The starting design was a nanobody modelled against a DDE domain-containing protein from unclassified Candidatus Bathyarchaeota. All structures and binding outcomes here were computed, not measured. Residues are numbered sequentially along each chain, not by an antibody scheme.

Target: MPCSHEAVRLWVKKLGQVTVNVEAKHRRMVAVDETKVKADEWCYVWAAMDVDTREPLAVWVSWQRNILHAEAFLRRVLETCTNKPVILVDEGPWYPEALQALGLGWVHRTFGERNRVERWFRP

Starting nanobody: EVQLVESGGGLVQAGGSLRLSCVASGIDIGGRSMAWYRQPPGNERDWVATIYKDRTYYADSVKGRFTVSRDNAKNTLYLQMNSLEPEDTATYYCWDGYNGIWGQGTLVTVSS

Here is the predicted structure of the unmutated complex.
């Protein structure tokens, strides 16, 4: 379902407001995902969620989907953690090198597994 | 049922070497994301190394000293640990990065 650029801007603003004061705590596993959305131009919205508590942790917007933006986003996620959690990701090629740079291990999303981060991006 | 069984731990002098093994059953480890973690006494589990497809990744603290590899015919993951230091003392765990399954762990003690 396509979204208008105002709808995308509003969703990102709401996610930013929810995540602005997230308390840092010990987190076992954090799901990270990104999706391509259309505003005035195409951009990527990255989001993270604590798998156990289902707490949204962070949102990030970028014009490109690459290792540098993945690393920047993951650093933002780590600000919400007192430890280094296991990161749940899909098979995007930008994740392994960014994760290594931050000293983070990961698990790939198993087929059929659902996580709440993907639902934030559905129109 | 997926099981991961680590072995090869023991007592070793600083500067020594050990090779850890993780025998998998119930899955085929070929082409999967597999990892090693370690838990030092009184501390949390830390990521050590990952093998994913034909690439390997290492924590900075072990880079150049440890090598992760696998033997698909034996369905076994390995961690070769060289130039061991007392800081490497920990219980080492095998991790299935696809199902999120841990092994039971094998203890490595490095004495000075």
């Amino acid at each position: 379902m396509p979204c208008s650029h105002e709808a995308v801007r509003l969703w990102v603003k709401k996610l930013g407001q929810v995540t602005v004061n997230v308390e840092a705590k010990h987190r076992r596993m954090v799901a990270v995902d990104e999706t391509k959305v259309k505003a005035d131009e195409w951009c990527y919205v990255w989001a993270a969620m604590d798998v156990d508590t289902r707490e949204p942790l962070a949102v990030w917007v970028s014009w490109q989907r690459n290792i540098l933006h993945a690393e920047a986003f993951l650093r933002r996620v780590l600000e919400t953690c007192t430890n280094k959690p296991v990161i749940l990701v899909d098979e995007g090629p930008w994740y392994p090198e960014a994760l290594q740079a931050l000293g983070l291990g990961w698990v790939h999303r198993t087929f059929g597994e659902r996580n709440r981060v993907e639902r934030w991006f559905r129109p | 049922e997926v099981q991961l069984v680590e072995s090869g731990g023991g007592l070793v002098q600083a500067g020594g070497s050990l090779r850890l093994s993780c025998v998998a059953s119930g899955i085929d480890i070929g082409g999967r994301s597999m990892a090693w973690y370690r838990q030092p006494p009184g501390n949390e589990r830390d990521w050590v190394a990952t093998i994913y497809k034909d690439r390997t990744y290492y924590a900075d603290s072990v880079k150049g000293r440890f090598t992760v590899s696998r033997d698909n015919a034996k369905n076994t993951l390995y961690l070769q640990m060289n130039s061991l230091e007392p800081e490497d003392t920990a219980t080492y765990y095998c991790w299935d990065g696809y199902n999120g399954i841990w092994g039971q762990g094998t203890l490595v003690t490095v004495s000075s």

The nanobody leaned on the target with its framework, CDR2 and CDR3. Framework Tyr37 rested on target Val86, Glu44 hydrogen-bonded to target His26, and Trp47 covered target Gln100 and Gly103 to Gly105. In CDR2, Thr50 and Tyr57 met target Trp106, Tyr52 and Lys53 made polar contacts with target Glu91, and the Tyr58 backbone bonded to target Gln100. In CDR3, Trp95 lay against target Val86 and Val107, Gly97 paired backbones with target His108, and Tyr98 touched target Thr110.

Step 1, T50N+Y52H, was expected to enhance affinity. Asn50 kept threonine's packing against target Trp106 and added a hydrogen bond to its backbone, plausibly because an amide reaches farther than a hydroxyl. His52 retained tyrosine's contacts with target Glu91 and His108 and added a hydrogen bond to the latter. Binder Trp47 also gained contact with target Trp106. Neither swap was tested alone here, and the pair became the incumbent, the design on which further steps were built.

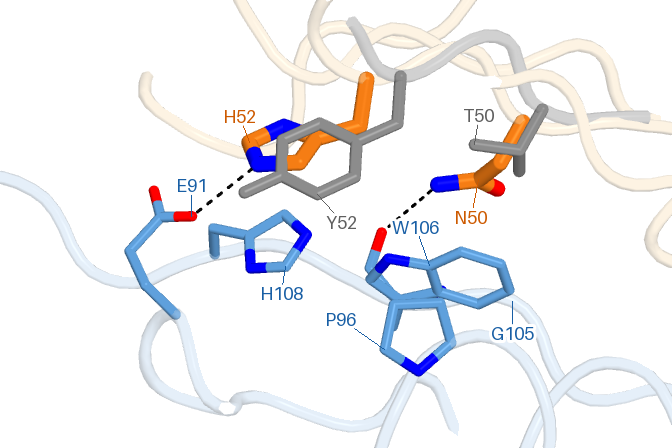
T50N+Y52H beside target Glu91, Trp106 and His108, with old side chains gray, new ones orange and target residues blue. The close-ups each come from a single predicted structure, whose polar contacts are dashed; the text follows the consensus of the predictions, so the two can differ.

In step 2, N50F+Y98N was expected to reduce affinity sharply. The nanobody could not be placed reliably, so explanations are inferences. Phenylalanine could not supply Asn50's bond to the target Trp106 backbone, and asparagine removed the ring that had rested on target Thr110.

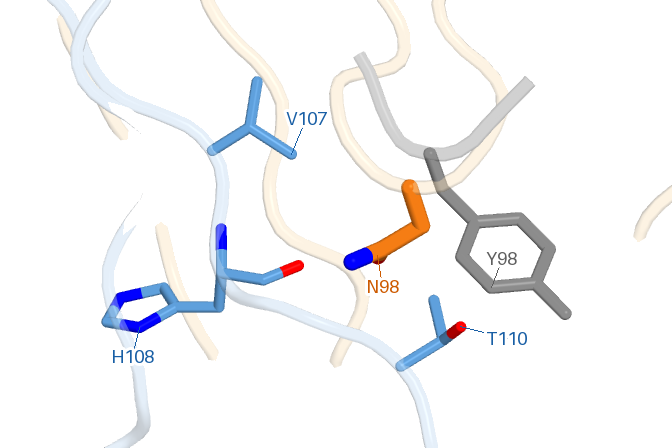
Y98N laid onto the incumbent's pose, near target Val107, His108 and Thr110.

A large loss of affinity was predicted for step 3, N50M+Y57W. No dependable pose emerged. Methionine gave up the amide at binder position 50, while tryptophan may have been too large for Tyr57's place against target Pro96, Gln100 and Trp106.

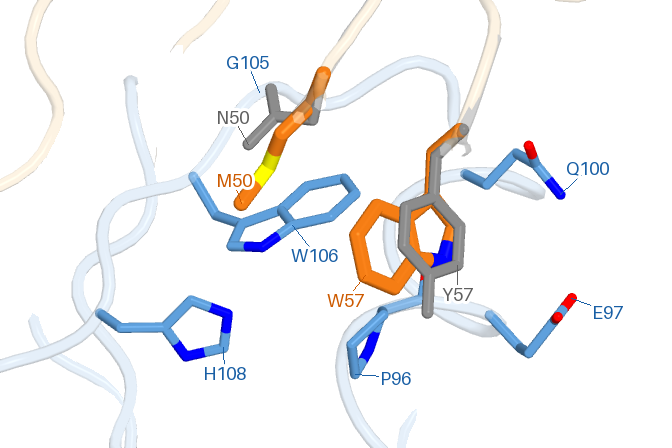
N50M+Y57W laid onto the incumbent's pose, near target Pro96, Gln100 and Trp106.

Step 4, Y58N+Y98G, was expected to leave affinity about the same and was not kept. Binder position 58 still bonded to target Gln100 through its backbone, which needs no particular side chain. Gly98 lost the packing on target Thr110 and only grazed target Val107, a loss perhaps offset by binder Ser33 and His52 settling against target Val107 and Glu91, respectively.

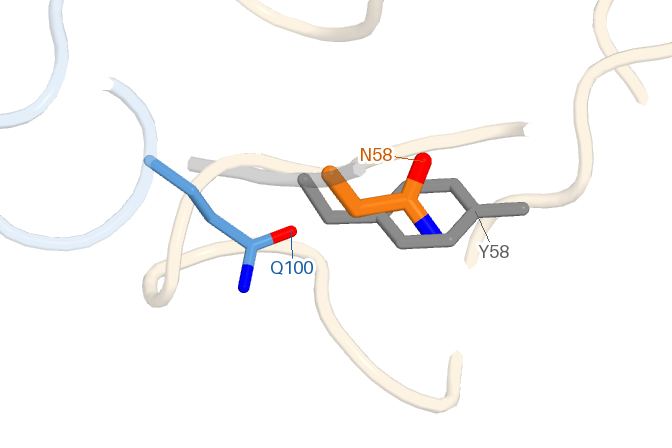
Y58N beside target Gln100.

With N50Y+Y98N, step 5 was expected to reduce affinity greatly. The pose was again uncertain. Since the ring at binder position 98 had proved dispensable in step 4, crowding of target Trp106 by Tyr50 seemed the likelier cause, though Y98N could not be cleared.

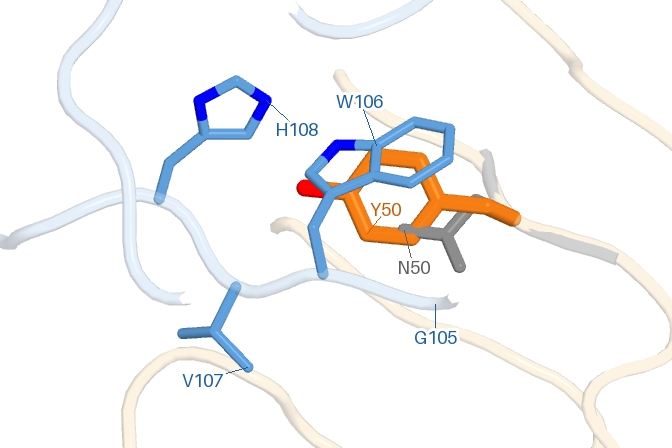
N50Y laid onto the incumbent's pose, against target Gly105 to His108.

Predicted affinity hardly moved in step 6, R55I+Y98W, and the incumbent stayed. Neither side chain at binder position 55 held a steady contact. Trp98 traded packing on target Thr110 for glancing contacts with target Val107, Arg109 and Phe111, and binder Glu44 lost its bond to target His26.

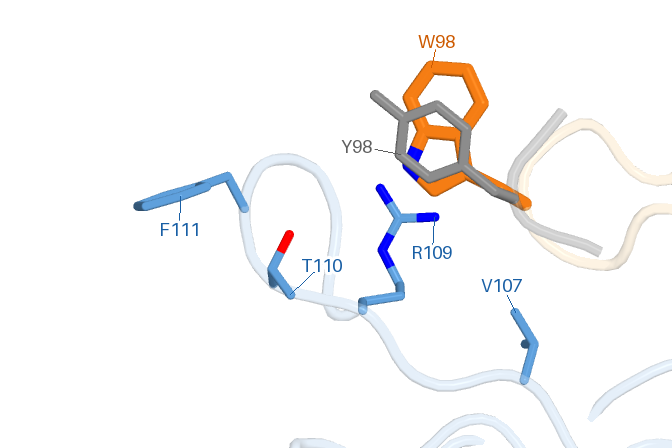
Y98W among target Val107, Arg109, Thr110 and Phe111.

Step 7, S33R+Y98L, was expected to reduce affinity severely. Ser33 in CDR1 had sat against target His108, where a long, charged arginine may not have fitted, and leucine replaced the ring on target Thr110. Without a trustworthy pose, the cause remained open.

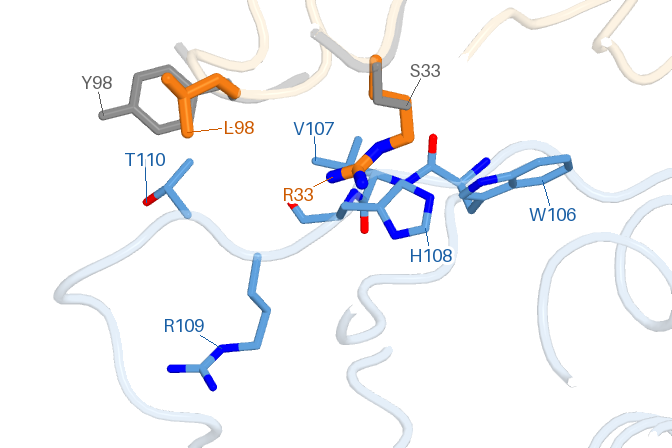
S33R+Y98L laid onto the incumbent's pose, along target Trp106 to Thr110.

The swaps of step 8, Y58Q+W95V, were expected to enhance affinity, and both entered the incumbent. Gln58 preserved the backbone bond to target Gln100, while Val95 only brushed target Val107, on which tryptophan had packed. The gains lay elsewhere: binder Ser33 hydrogen-bonded to target His108, binder Gly97 regained its backbone pairing with that residue, and binder Tyr98 bonded to target Glu91. Removing bulk may have let the loops sit closer, although neither swap was isolated.

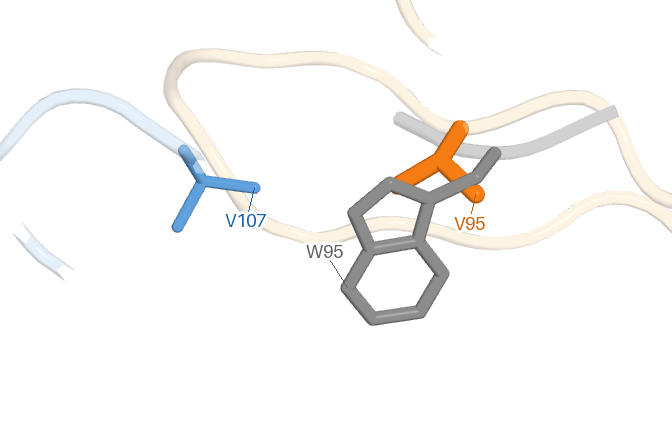
W95V beside target Val107.

For step 9, N50Y+D96F, the prediction was a steep fall in affinity. No reliable pose was found. Binder Asp96 had scarcely met target Val107, whereas Asn50 had bonded to target Trp106, so suspicion again fell on the ring at position 50.

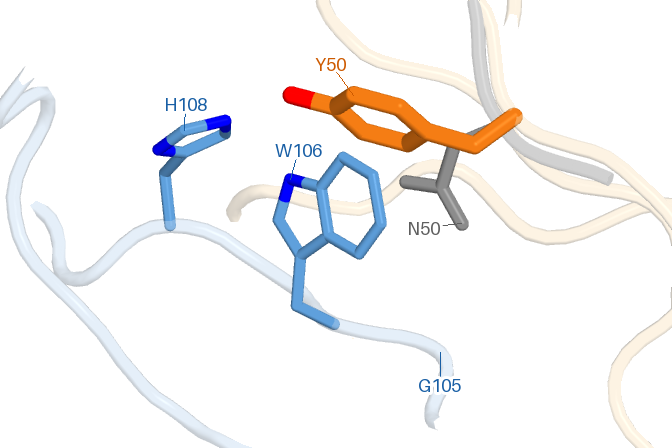
N50Y laid onto the incumbent's pose, near target Gly105, Trp106 and His108.

Step 10, N50D+Y98W, was expected to reduce affinity markedly, and left the pose unresolved. Aspartate matches asparagine in size but is charged and lacks its hydrogen-bond donor, which may have mattered beside the target Trp106 backbone. Tryptophan also removed the Tyr98 hydroxyl, the likely partner of target Glu91.

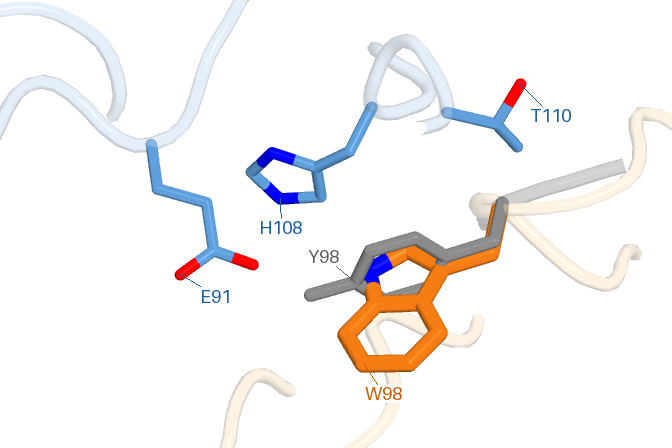
Y98W laid onto the incumbent's pose, near target Glu91, His108 and Thr110.

N50T+G97N, in step 11, was expected to reduce affinity. The restored Thr50 packed against target Trp106 without bonding to its backbone, and binder Trp47 lost contact with it. Asn97 kept the pairing with target His108, touched target Val107 and made its own bond to the target Trp106 backbone, but these additions apparently did not compensate.

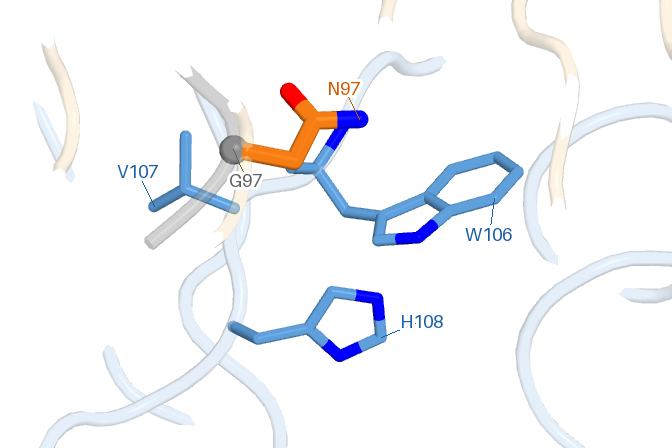
G97N beside target Trp106, Val107 and His108.

In step 12, G97D+N99F brought a large predicted drop in affinity. There was no credible pose to inspect. Binder Asn99 had only skimmed target Thr110, while Gly97 had lain backbone to backbone with target His108, a close approach where a carboxylate could be costly.

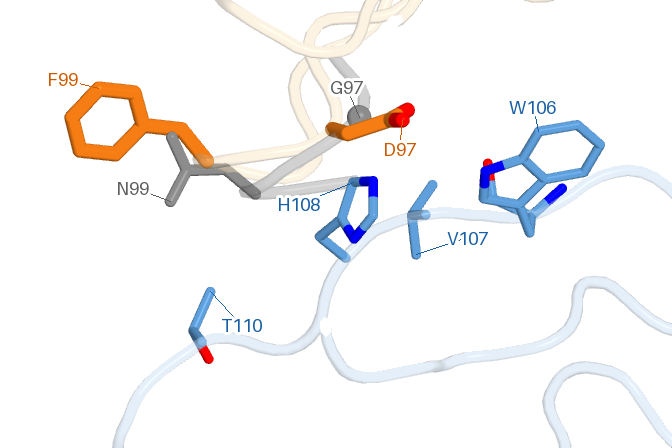
G97D+N99F with target Trp106, Val107, His108 and Thr110.

Step 13, Q58Y+G97D, was expected to reduce affinity heavily, again with no settled pose. Tyr58 had made the backbone bond to target Gln100 in earlier designs, so the aspartate shared with step 12 was the more plausible cause.

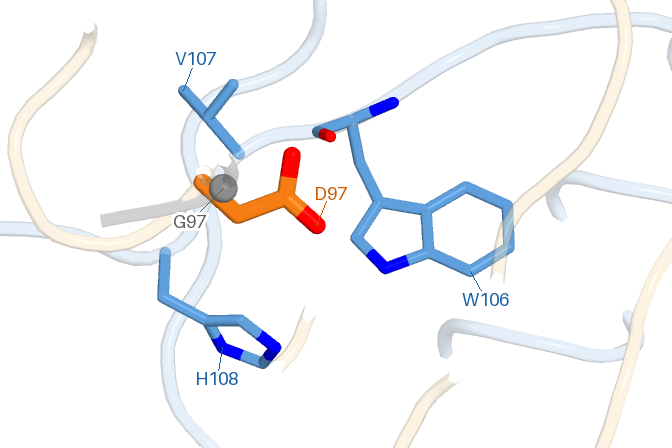
G97D with target Trp106, Val107 and His108.

Much weaker binding was predicted for step 14, G97Q+Y98D. Its placement was uncertain, but glutamine added bulk beside target His108, and aspartate put a negative charge where Tyr98 had bonded to target Glu91, inviting repulsion.

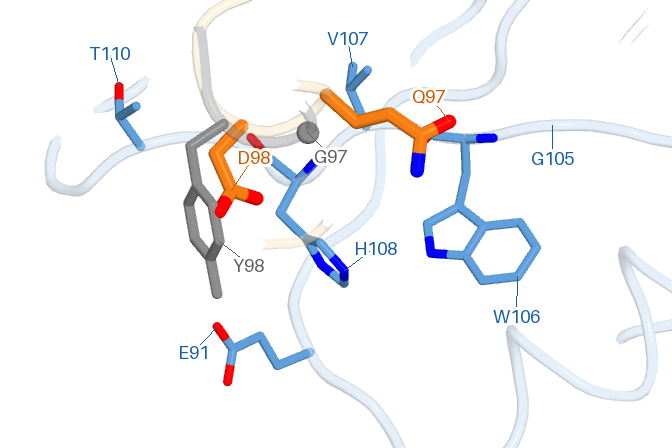
G97Q+Y98D laid onto the incumbent's pose, near target Glu91, Val107 and His108.

Step 15 combined D96Y+G97K and was expected to reduce affinity. Lys97 formed a salt bridge with target Glu113 but lost the pairing with target His108, and Tyr96 found no steady partner. Binder Tyr98 gave up its bond to target Glu91 and its packing on target His108, meeting target Met29 and Leu88 instead. The new contacts seemed a poor exchange for the old.

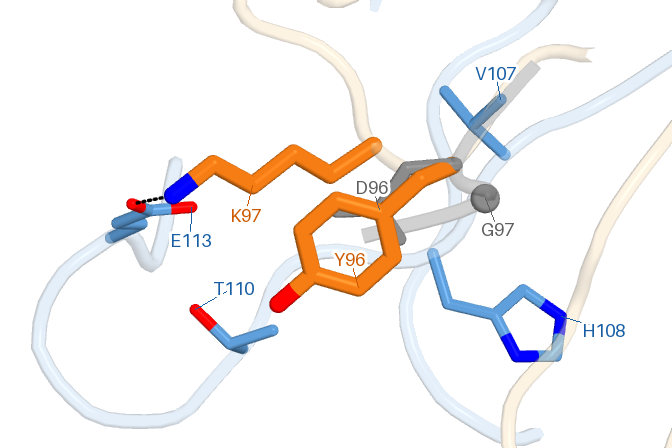
D96Y+G97K near target His108 and Glu113, with the old binder laid onto the new pose.

In step 16, G97T+Y98N was expected to reduce affinity substantially. Thr97 kept the pairing with target His108 and touched target Val107. Asn98 still bonded to target Glu91 but lost tyrosine's packing there and on target His108. Binder Asn50 also lost its bond to target Trp106, suggesting that CDR3 swaps could disturb CDR2.

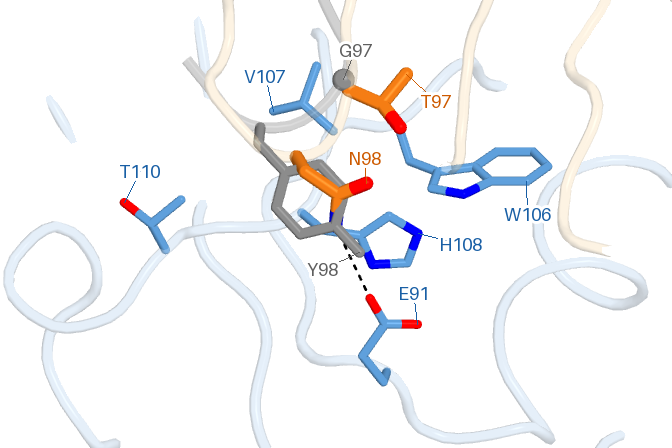
G97T+Y98N beside target Glu91, Trp106, Val107 and His108.

Step 17, S33N+T56I, was expected to enhance affinity and became the incumbent. Asn33 packed against target His108 where serine had hydrogen-bonded, Ile56 grazed target Gln100 as threonine had, and binder Trp47 lost contact with target Trp106. These contacts did not explain the gain.

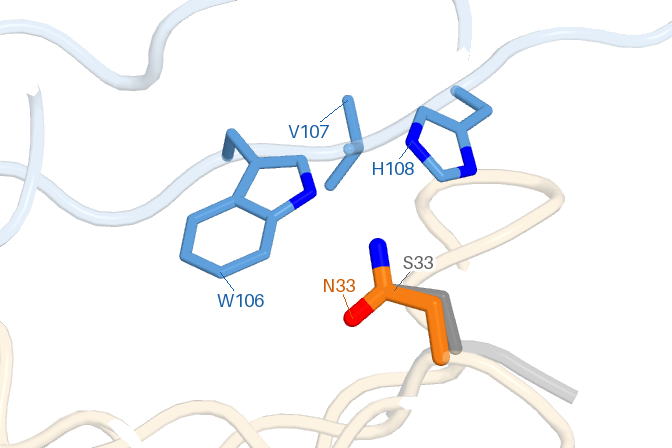
S33N beside target Trp106, Val107 and His108.

That incumbent was the best design overall. Carrying S33N+T50N+Y52H+T56I+Y58Q+W95V, it had a confidently modelled interface and was expected to enhance affinity greatly over the start.

Final nanobody: EVQLVESGGGLVQAGGSLRLSCVASGIDIGGRNMAWYRQPPGNERDWVANIHKDRIYQADSVKGRFTVSRDNAKNTLYLQMNSLEPEDTATYYCVDGYNGIWGQGTLVTVSS

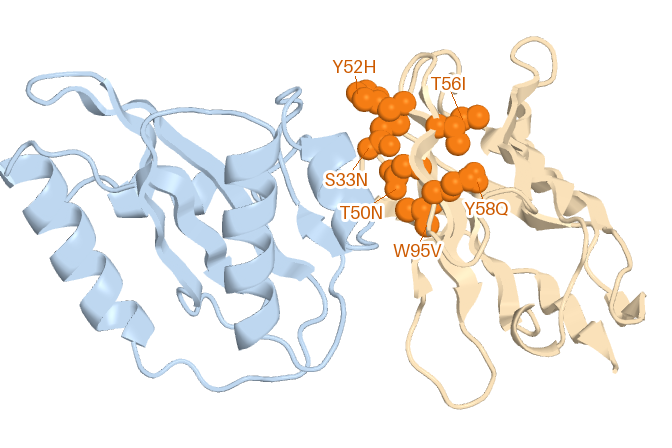
The final complex, with the target pale blue, the nanobody pale orange and side chains that differ from the start as orange spheres.

The predictions favored a binder that held the target's backbone at Trp106 and His108, through a small neutral amide at binder position 50 and glycine at 97. Around these, binder Asn33, His52 and Tyr98 packed against target His108, while the aromatic Tyr37, Trp47 and Tyr57 covered target Val86, the helix around Gln100 and the loop after it. Binder position 58 worked through its backbone and accepted several side chains, and a small hydrophobic residue sufficed at 95. Although swaps always came in pairs, the recurring patterns argued against bulky or charged residues at binder position 50 and against replacing Gly97, even when the new side chain made contacts of its own.